The site on this target, a Nudix hydrolase domain-containing protein from Candidatus Magasanikbacteria, mixes greasy side chains with charged ones. A binder has to cover the former without stranding the latter away from water or a partner. The starting design is a helical minibinder of 71 residues. All structures and outcomes here come from computation, and none has been measured.

Target: MPLPPNAKKVFTGEIFDVYQWEQELYDGSTATFEMLKRPGTVDVIAEKNGEFVILHQDQPTKENFYSLPGGRQDPGETAEQAAKRELMEETGLISDNWELYKEWQPYNKVDWTISYFIAKNCAQTDAANHDAGEKIRVEWHDFDGFIERVLGERYCGHEFVEDVLRMKLEPKKLEAFKNKLLTT

Starting binder: SSTKEEVRMIFEIIAQELTAAELRIELVKALTKVENPEITRIVLNEIGVLKETGDVELVKKKLIDSGLENL

Modelled complex:
Amino acid sequence: MPLPPNAKKVFTGEIFDVYQWEQELYDGSTATFEMLKRPGTVDVIAEKNGEFVILHQDQPTKENFYSLPGGRQDPGETAEQAAKRELMEETGLISDNWELYKEWQPYNKVDWTISYFIAKNCAQTDAANHDAGEKIRVEWHDFDGFIERVLGERYCGHEFVEDVLRMKLEPKKLEAFKNKLLTT
Amino acid sequence: SSTKEEVRMIFEIIAQELTAAELRIELVKALTKVENPEITRIVLNEIGVLKETGDVELVKKKLIDSGLENL
């Protein structure tokens, strides 16, 4: 959840900052409350010719997993700027057609936003530029294969997995999502 | 404050979030293997309650009452 406006930073970490504020309680007393803050993260549903990207990755701390293109926002970036940068870096793809799909804040005690974007009609430009500890392979799937991969073994991105599961309970919602991704 | 106090603050916040997050992640993973849409609906409703309240014990109790404690 977002930080209250009166919160003050009391610790600066590599990823997490700690904030504290004085909170008035219902009995009129006060208590020190605290929250973590971290940089936002982004993910991209990238489409080209009716197909969608899934990354197959190995990283030093985590091997053999699947995900969407994405990563952490850099200081001073908007979420959309980070999404465009991460898509280019991990896949070499660009697009002129971007839409914010959904945002989540997964933890009550952490100010952290996860932003999902749709990038339509992607074009391949140049070789991807991966970070030194990463091995990334790009897979292309049609819509049904994409959904199967998201719900499949070793997929990382449980906010989107939950979202897909909710849509699958209602065939009209899943079909509307497919049409949203495939309509120009 | 000291480095020891700073580390304590981080651990306390993380501990409060870990139990609810771990349960939610485990439930989502389990649902990818569930074929019965009625079970999926029940568990997704409880994930919603968990996200709104953070009340792990309430959610566990409701799952047990529905016969889903082994999910």
């Amino acid at each position: 959840m977002p930080l209250p406006p009166n919160a003050k930073k009391v610790f600066t970490g590599e990823i997490f900052d700690v904030y504290q504020w004085e909170q008035e309680l219902y009995d009129g007393s006060t208590a020190t409350f605290e929250m973590l803050k971290r940089p936002g993260t982004v993910d991209v549903i990238a489409e080209k010719n009716g197909e969608f990207v899934i990354l197959h990755q190995d990283q030093p701390t985590k091997e053999n997993f699947y995900s969407l293109p994405g990563g952490r926002q850099d200081p001073g970036e908007t979420a959309e700027q980070a999404a465009k940068r991460e898509l280019m870096e991990e896949t070499g793809l660009i697009s002129d057609n971007w839409e914010l799909y959904k945002e989540w804040q997964p933890y009550n005690k952490v100010d952290w936003t996860i932003s999902y974007f749709i990038a339509k009609n992607c074009a391949q430009t140049d070789a991807a530029n991966h970070d030194a500890g990463e091995k990334i392979r790009v897979e292309w799937h049609d819509f049904d294969g994409f959904i199967e991969r998201v719900l499949g073994e070793r997929y990382c991105g449980h906010e989107f997995v939950e979202d897909v599961l909710r849509m699958k309970l209602e065939p009209k919602k899943l079909e509307a999502f497919k049409n949203k991704l495939l309509t120009t | 404050s000291s480095t020891k106090e700073e580390v304590r603050m981080i651990f306390e916040i993380i501990a409060q979030e870990l139990t609810a997050a771990e349960l939610r992640i485990e439930l989502v993973k389990a649902l990818t293997k569930v074929e019965n849409p009625e079970i999926t609906r029940i568990v997704l409703n409880e994930i919603g309650v968990l996200k709104e309240t953070g009340d792990v014990e309430l959610v566990k109790k409701k799952l047990i009452d529905s016969g889903l404690e082994n999910l």

## Variant 1: K51Y

Binder Lys51, in helix 3, forms salt bridges with target Glu159 and Glu162. With tyrosine there, predicted binding is reduced. Tyr51 packs against target Gln105 and Pro106 and hydrogen-bonds with Gln105 and Asn108, while binder Leu44 loses target Leu169. The new contacts probably cannot repay the loss of a positive charge beside the glutamates.

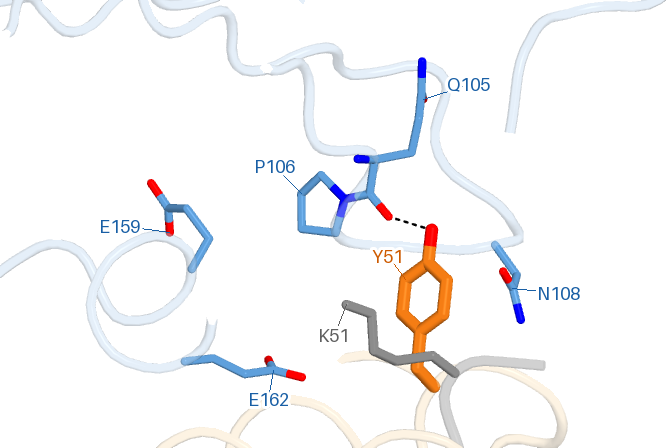
K51Y with target Gln105, Pro106, Asn108, Glu159 and Glu162, showing the old side chain in gray, the new in orange and the target in blue. The close-ups each come from a single predicted structure, whose polar contacts are dashed; only those that persist from model to model count as bonds in the text.

## Variant 2: I13E+G48S

In the starting binder, Ile13 of helix 1 rests on target Glu34, Met35 and Leu36, and Gly48 of helix 3 just grazes target Arg166. The modelled interaction gets stronger, and both mutations are kept. Glu13 forms a salt bridge with target Lys109, and Ser48 hydrogen-bonds to Arg166. Elsewhere, binder Ile14 gains Lys109, Ile10 loses packing and Lys51 lets go of Glu159. Either new polar pairing could explain the gain.

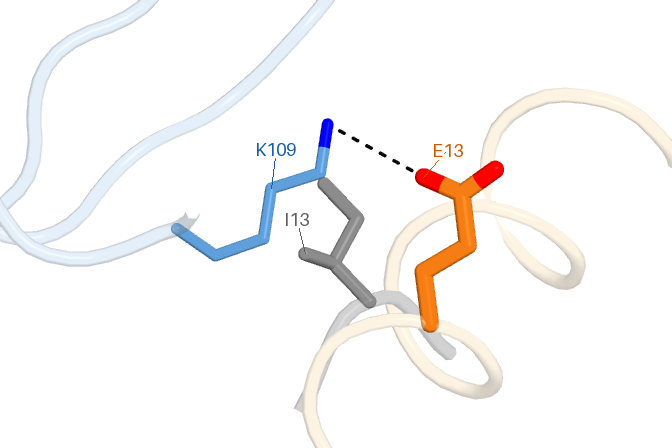
I13E beside target Lys109, with the old binder laid onto the new pose.

## Variant 3: R24Y

Binder Arg24, in helix 2, now pairs with target Glu159 and Glu162. Predicted affinity increases with tyrosine, making this the best design so far. Tyr24 packs against target His158 and Glu162, and hydrogen-bonds to Glu162 and the His158 backbone. A ring that both covers surface and satisfies polar groups seems to be worth more here than flexible salt bridges.

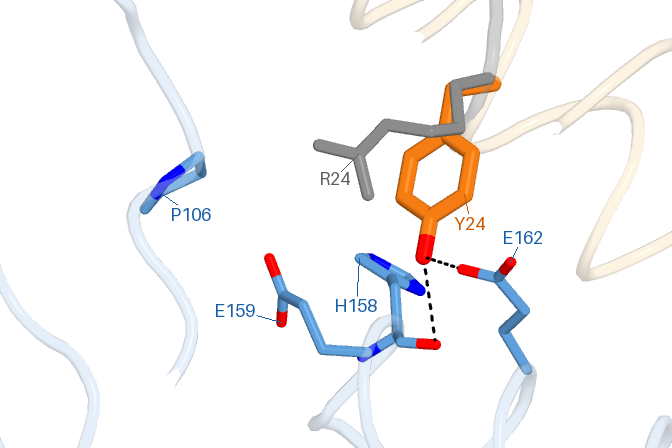
R24Y with target Pro106, His158, Glu159 and Glu162.

## Variant 4: V7W+I47V

Binder Val7, in helix 1, only brushes target Val18, and Ile47, in helix 3, lies at the fringe of target Glu162 and Arg166. Predicted binding is essentially unchanged, so neither mutation is adopted. Trp7 reaches target Glu34 to no evident benefit, and Val47 keeps the same light contact, as suits a slightly smaller version of isoleucine.

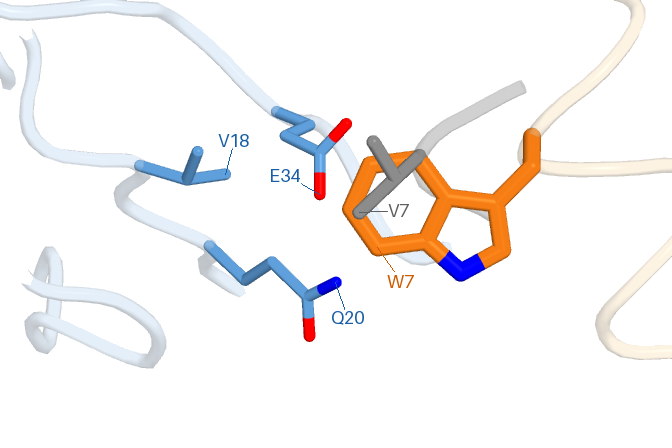
V7W with target Val18, Gln20 and Glu34, the old binder overlaid on the new pose.

## Variant 5: I47H+S48Y

Two neighbours in the binder become rings: Ile47, close to target Glu162 and Arg166, and Ser48, hydrogen-bonded to Arg166. The variant ranks far lower and has no reliable modelled pose. Crowding near Arg166 is a plausible cause, though either mutation could be responsible.

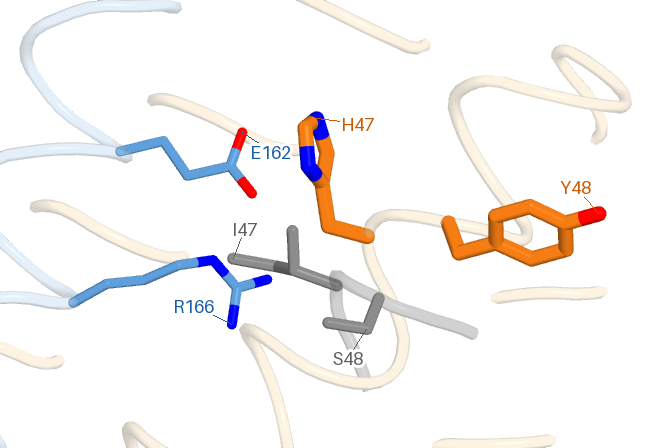
I47H+S48Y with target Glu162 and Arg166.

## Variant 6: I47R

Binder Ile47, with its slight hold on target Glu162 and Arg166, now changes alone. Predicted affinity decreases sharply, and the binder cannot be placed with confidence. Arginine might have paired with Glu162, but it may instead repel Arg166 or disturb the binder's own packing. A position can evidently matter while making little contact.

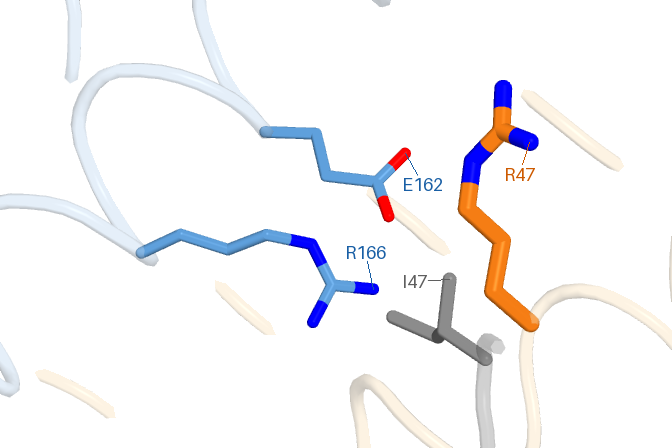
I47R with target Glu162 and Arg166.

## Variant 7: Y24R+L44D

Binder Tyr24, lying on target His158 and Glu162, reverts to arginine. Binder Leu44, in helix 3, packs on target Leu165, Arg166 and Leu169 and has a backbone hydrogen bond to Arg166. The modelled interaction gets much weaker, with no dependable pose. Only L44D separates this sequence from variant 2, which points to the aspartate, probably because it pushes a charge against leucines.

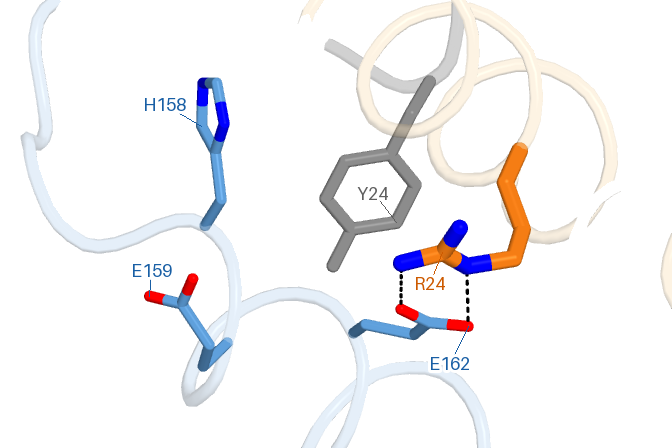
Y24R with target His158, Glu159 and Glu162.

## Variant 8: F11Y

Binder Phe11, in helix 1, makes no lasting contact with the target. Adding a hydroxyl leaves predicted binding about the same, and the mutation is dropped. Tyr11 finds no partner either.

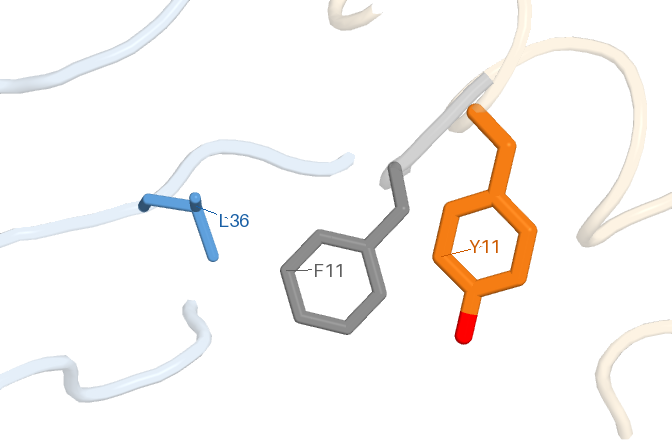
F11Y with target Leu36.

## Variant 9: E12K

Binder Glu12, once near target Glu34, has no steady contact in the best design so far. With its charge reversed, the design ranks about level, and Glu12 stays. Lys12 also remains off the target, so charge here probably matters little.

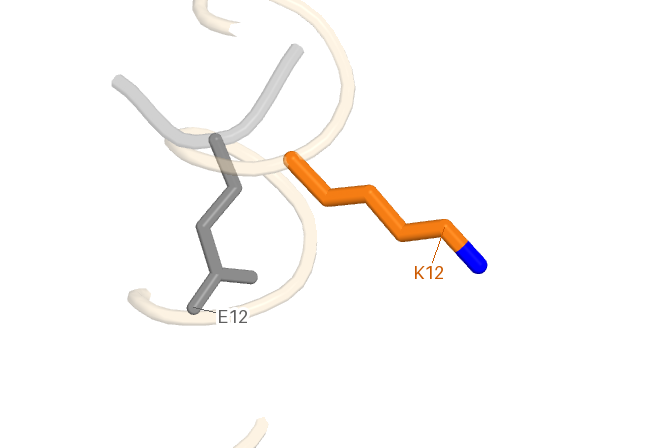
E12K, with no target residue near enough to draw.

## Variant 10: E13D

By now binder Glu13 only skims target Lys109. Shortening it has no clear effect on predicted affinity, and the change is not kept. Asp13 is just as loosely engaged, suggesting that the salt bridge of variant 2 is no firm anchor.

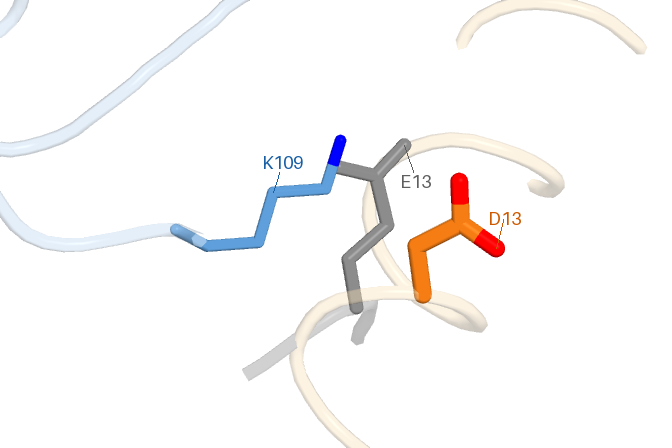
E13D with target Lys109.

## Variant 11: I10R

Binder Ile10, in helix 1, sits against target Val18, Glu34 and Leu36. Predicted binding holds steady with arginine, which is not carried forward. Arg10 trades that packing for a hydrogen bond to the backbone of target Thr32, and binder Ile14 leaves Lys109. Either the changes cancel or this helix contributes little.

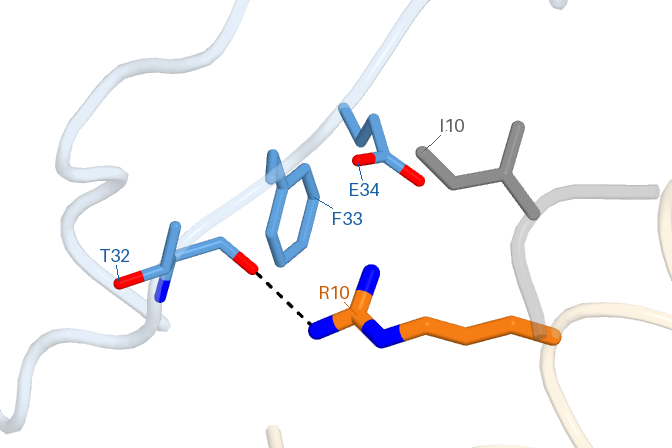
I10R with target Thr32, Phe33 and Glu34, the old binder superposed on the new pose.

## Variant 12: L31K+K33N+L44I

In binder helix 2, Leu31 packs on target Leu165 and Lys33 forms a salt bridge with target Glu153. Binder Leu44 covers Leu165, Arg166 and Leu169. The modelled interaction weakens greatly. Lys31 still meets Leu165 but brings a charge to it, and Asn33 loses the salt bridge. Ile44 keeps the packing without the backbone hydrogen bond, and Ile14 again leaves Lys109. Any of the three mutations could be costly.

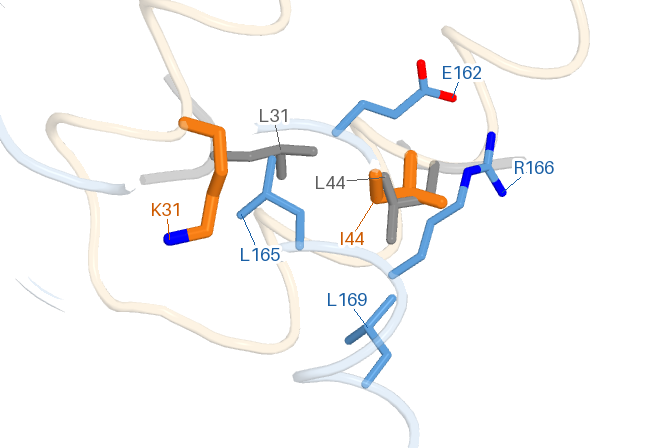
L44I and L31K with target Glu162, Leu165, Arg166 and Leu169.

## Variant 13: E6Q+R41Q+L44F

Binder Glu6, in helix 1, hydrogen-bonds to target Gln20 and lies near the like-charged Glu34. In helix 3, Arg41 packs on target Leu169, and Leu44 on Leu165, Arg166 and Leu169. Predicted binding is reduced. Both glutamines make only glancing contact, although binder Thr3 and Val7 pick up target Phe11. Phe44 covers the same residues as leucine, but Arg166 loses its hydrogen bonds to binder positions 44 and 48. The bulkier ring may shift helix 3, though its effect is not isolated.

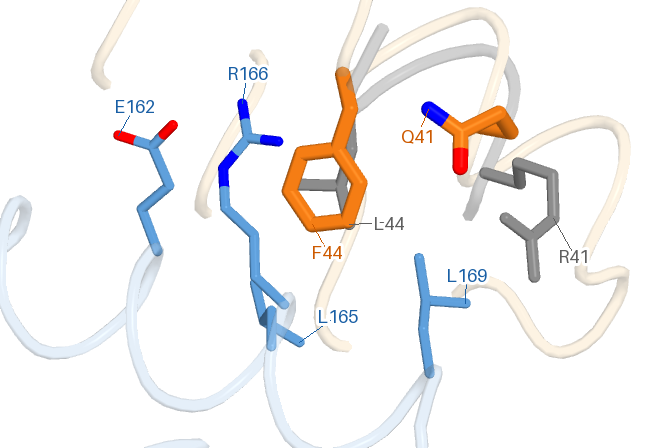
L44F and R41Q with target Glu162, Leu165, Arg166 and Leu169.

## Variant 14: Y24N+L44Y

Binder Tyr24 lies on target His158 and Glu162, and binder Leu44 on Leu165, Arg166 and Leu169. Replacing both makes the design rank much lower, and its pose is uncertain. Asparagine presumably covers less of His158, while tyrosine may be too large for position 44. Their effects cannot be separated.

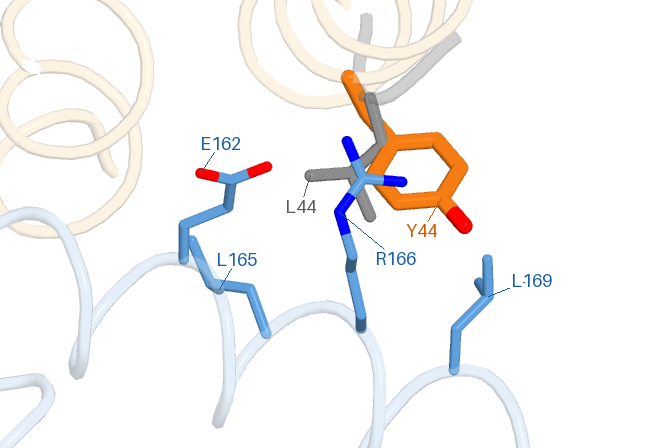
L44Y with target Glu162, Leu165, Arg166 and Leu169, the variant laid onto the earlier design's pose.

## Variant 15: E13V+E35K+P37E

Binder Glu13 is in faint contact with target Lys109, Glu35 sits in a loop with no steady partner, and Pro37, in helix 3, grazes target Leu169. Predicted binding is improved, and all three mutations are kept. Glu37 packs on Leu169, presumably through its carbon chain, while Val13 and Lys35 stay clear of the target. Binder Ile10, Ile14 and Glu17 lose contacts with target Glu34, Lys109 and Tyr107, respectively. The added packing may help, but the contacts do not fully explain the gain.

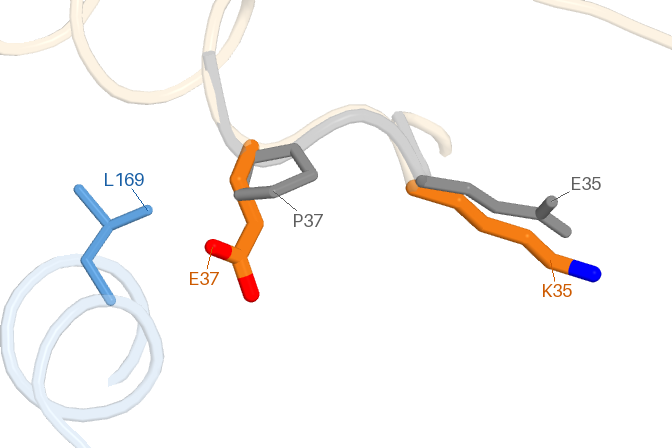
P37E and E35K with target Leu169.

## What this target wants

The best design overall is variant 15, carrying I13V+R24Y+E35K+P37E+G48S. It ranks far higher than the start and has a confidently predicted interface.

Final binder: SSTKEEVRMIFEVIAQELTAAELYIELVKALTKVKNEEITRIVLNEISVLKETGDVELVKKKLIDSGLENL

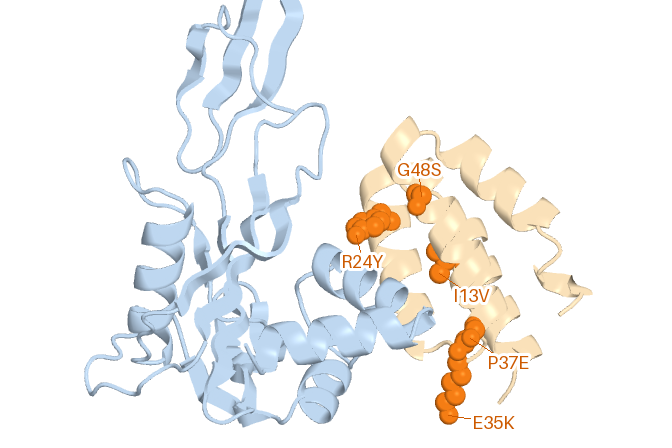
The final complex, with the target in pale blue, the binder in pale orange and side chains that differ from the start as orange spheres.

The predictions favor an interface carried by binder helices 2 and 3. Helix 1 tolerates varied mutations and ends with no steady contact.

The centre calls for nonpolar side chains, with binder Ala21 on target Tyr107, Ile25 on His158, Val28 on Val161, and Leu31 and Leu44 on Leu165. Binder Thr32 covers target Leu151, while Glu37 and Thr40 cover Leu169. At position 24, tyrosine, which packs and hydrogen-bonds around His158 and Glu162, is preferred to arginine. Polar partners complete the interface: binder Lys33 for target Glu153, Lys51 for Glu162 and a small Ser48 for Arg166.

The predictions argue against trading Lys51 for tyrosine, placing arginine at 47, or putting rings at both 47 and 48. Position 47 is best kept compact and aliphatic. Leucine is the safest choice at 44, since every variant replacing it ranks lower, although each also carries other mutations.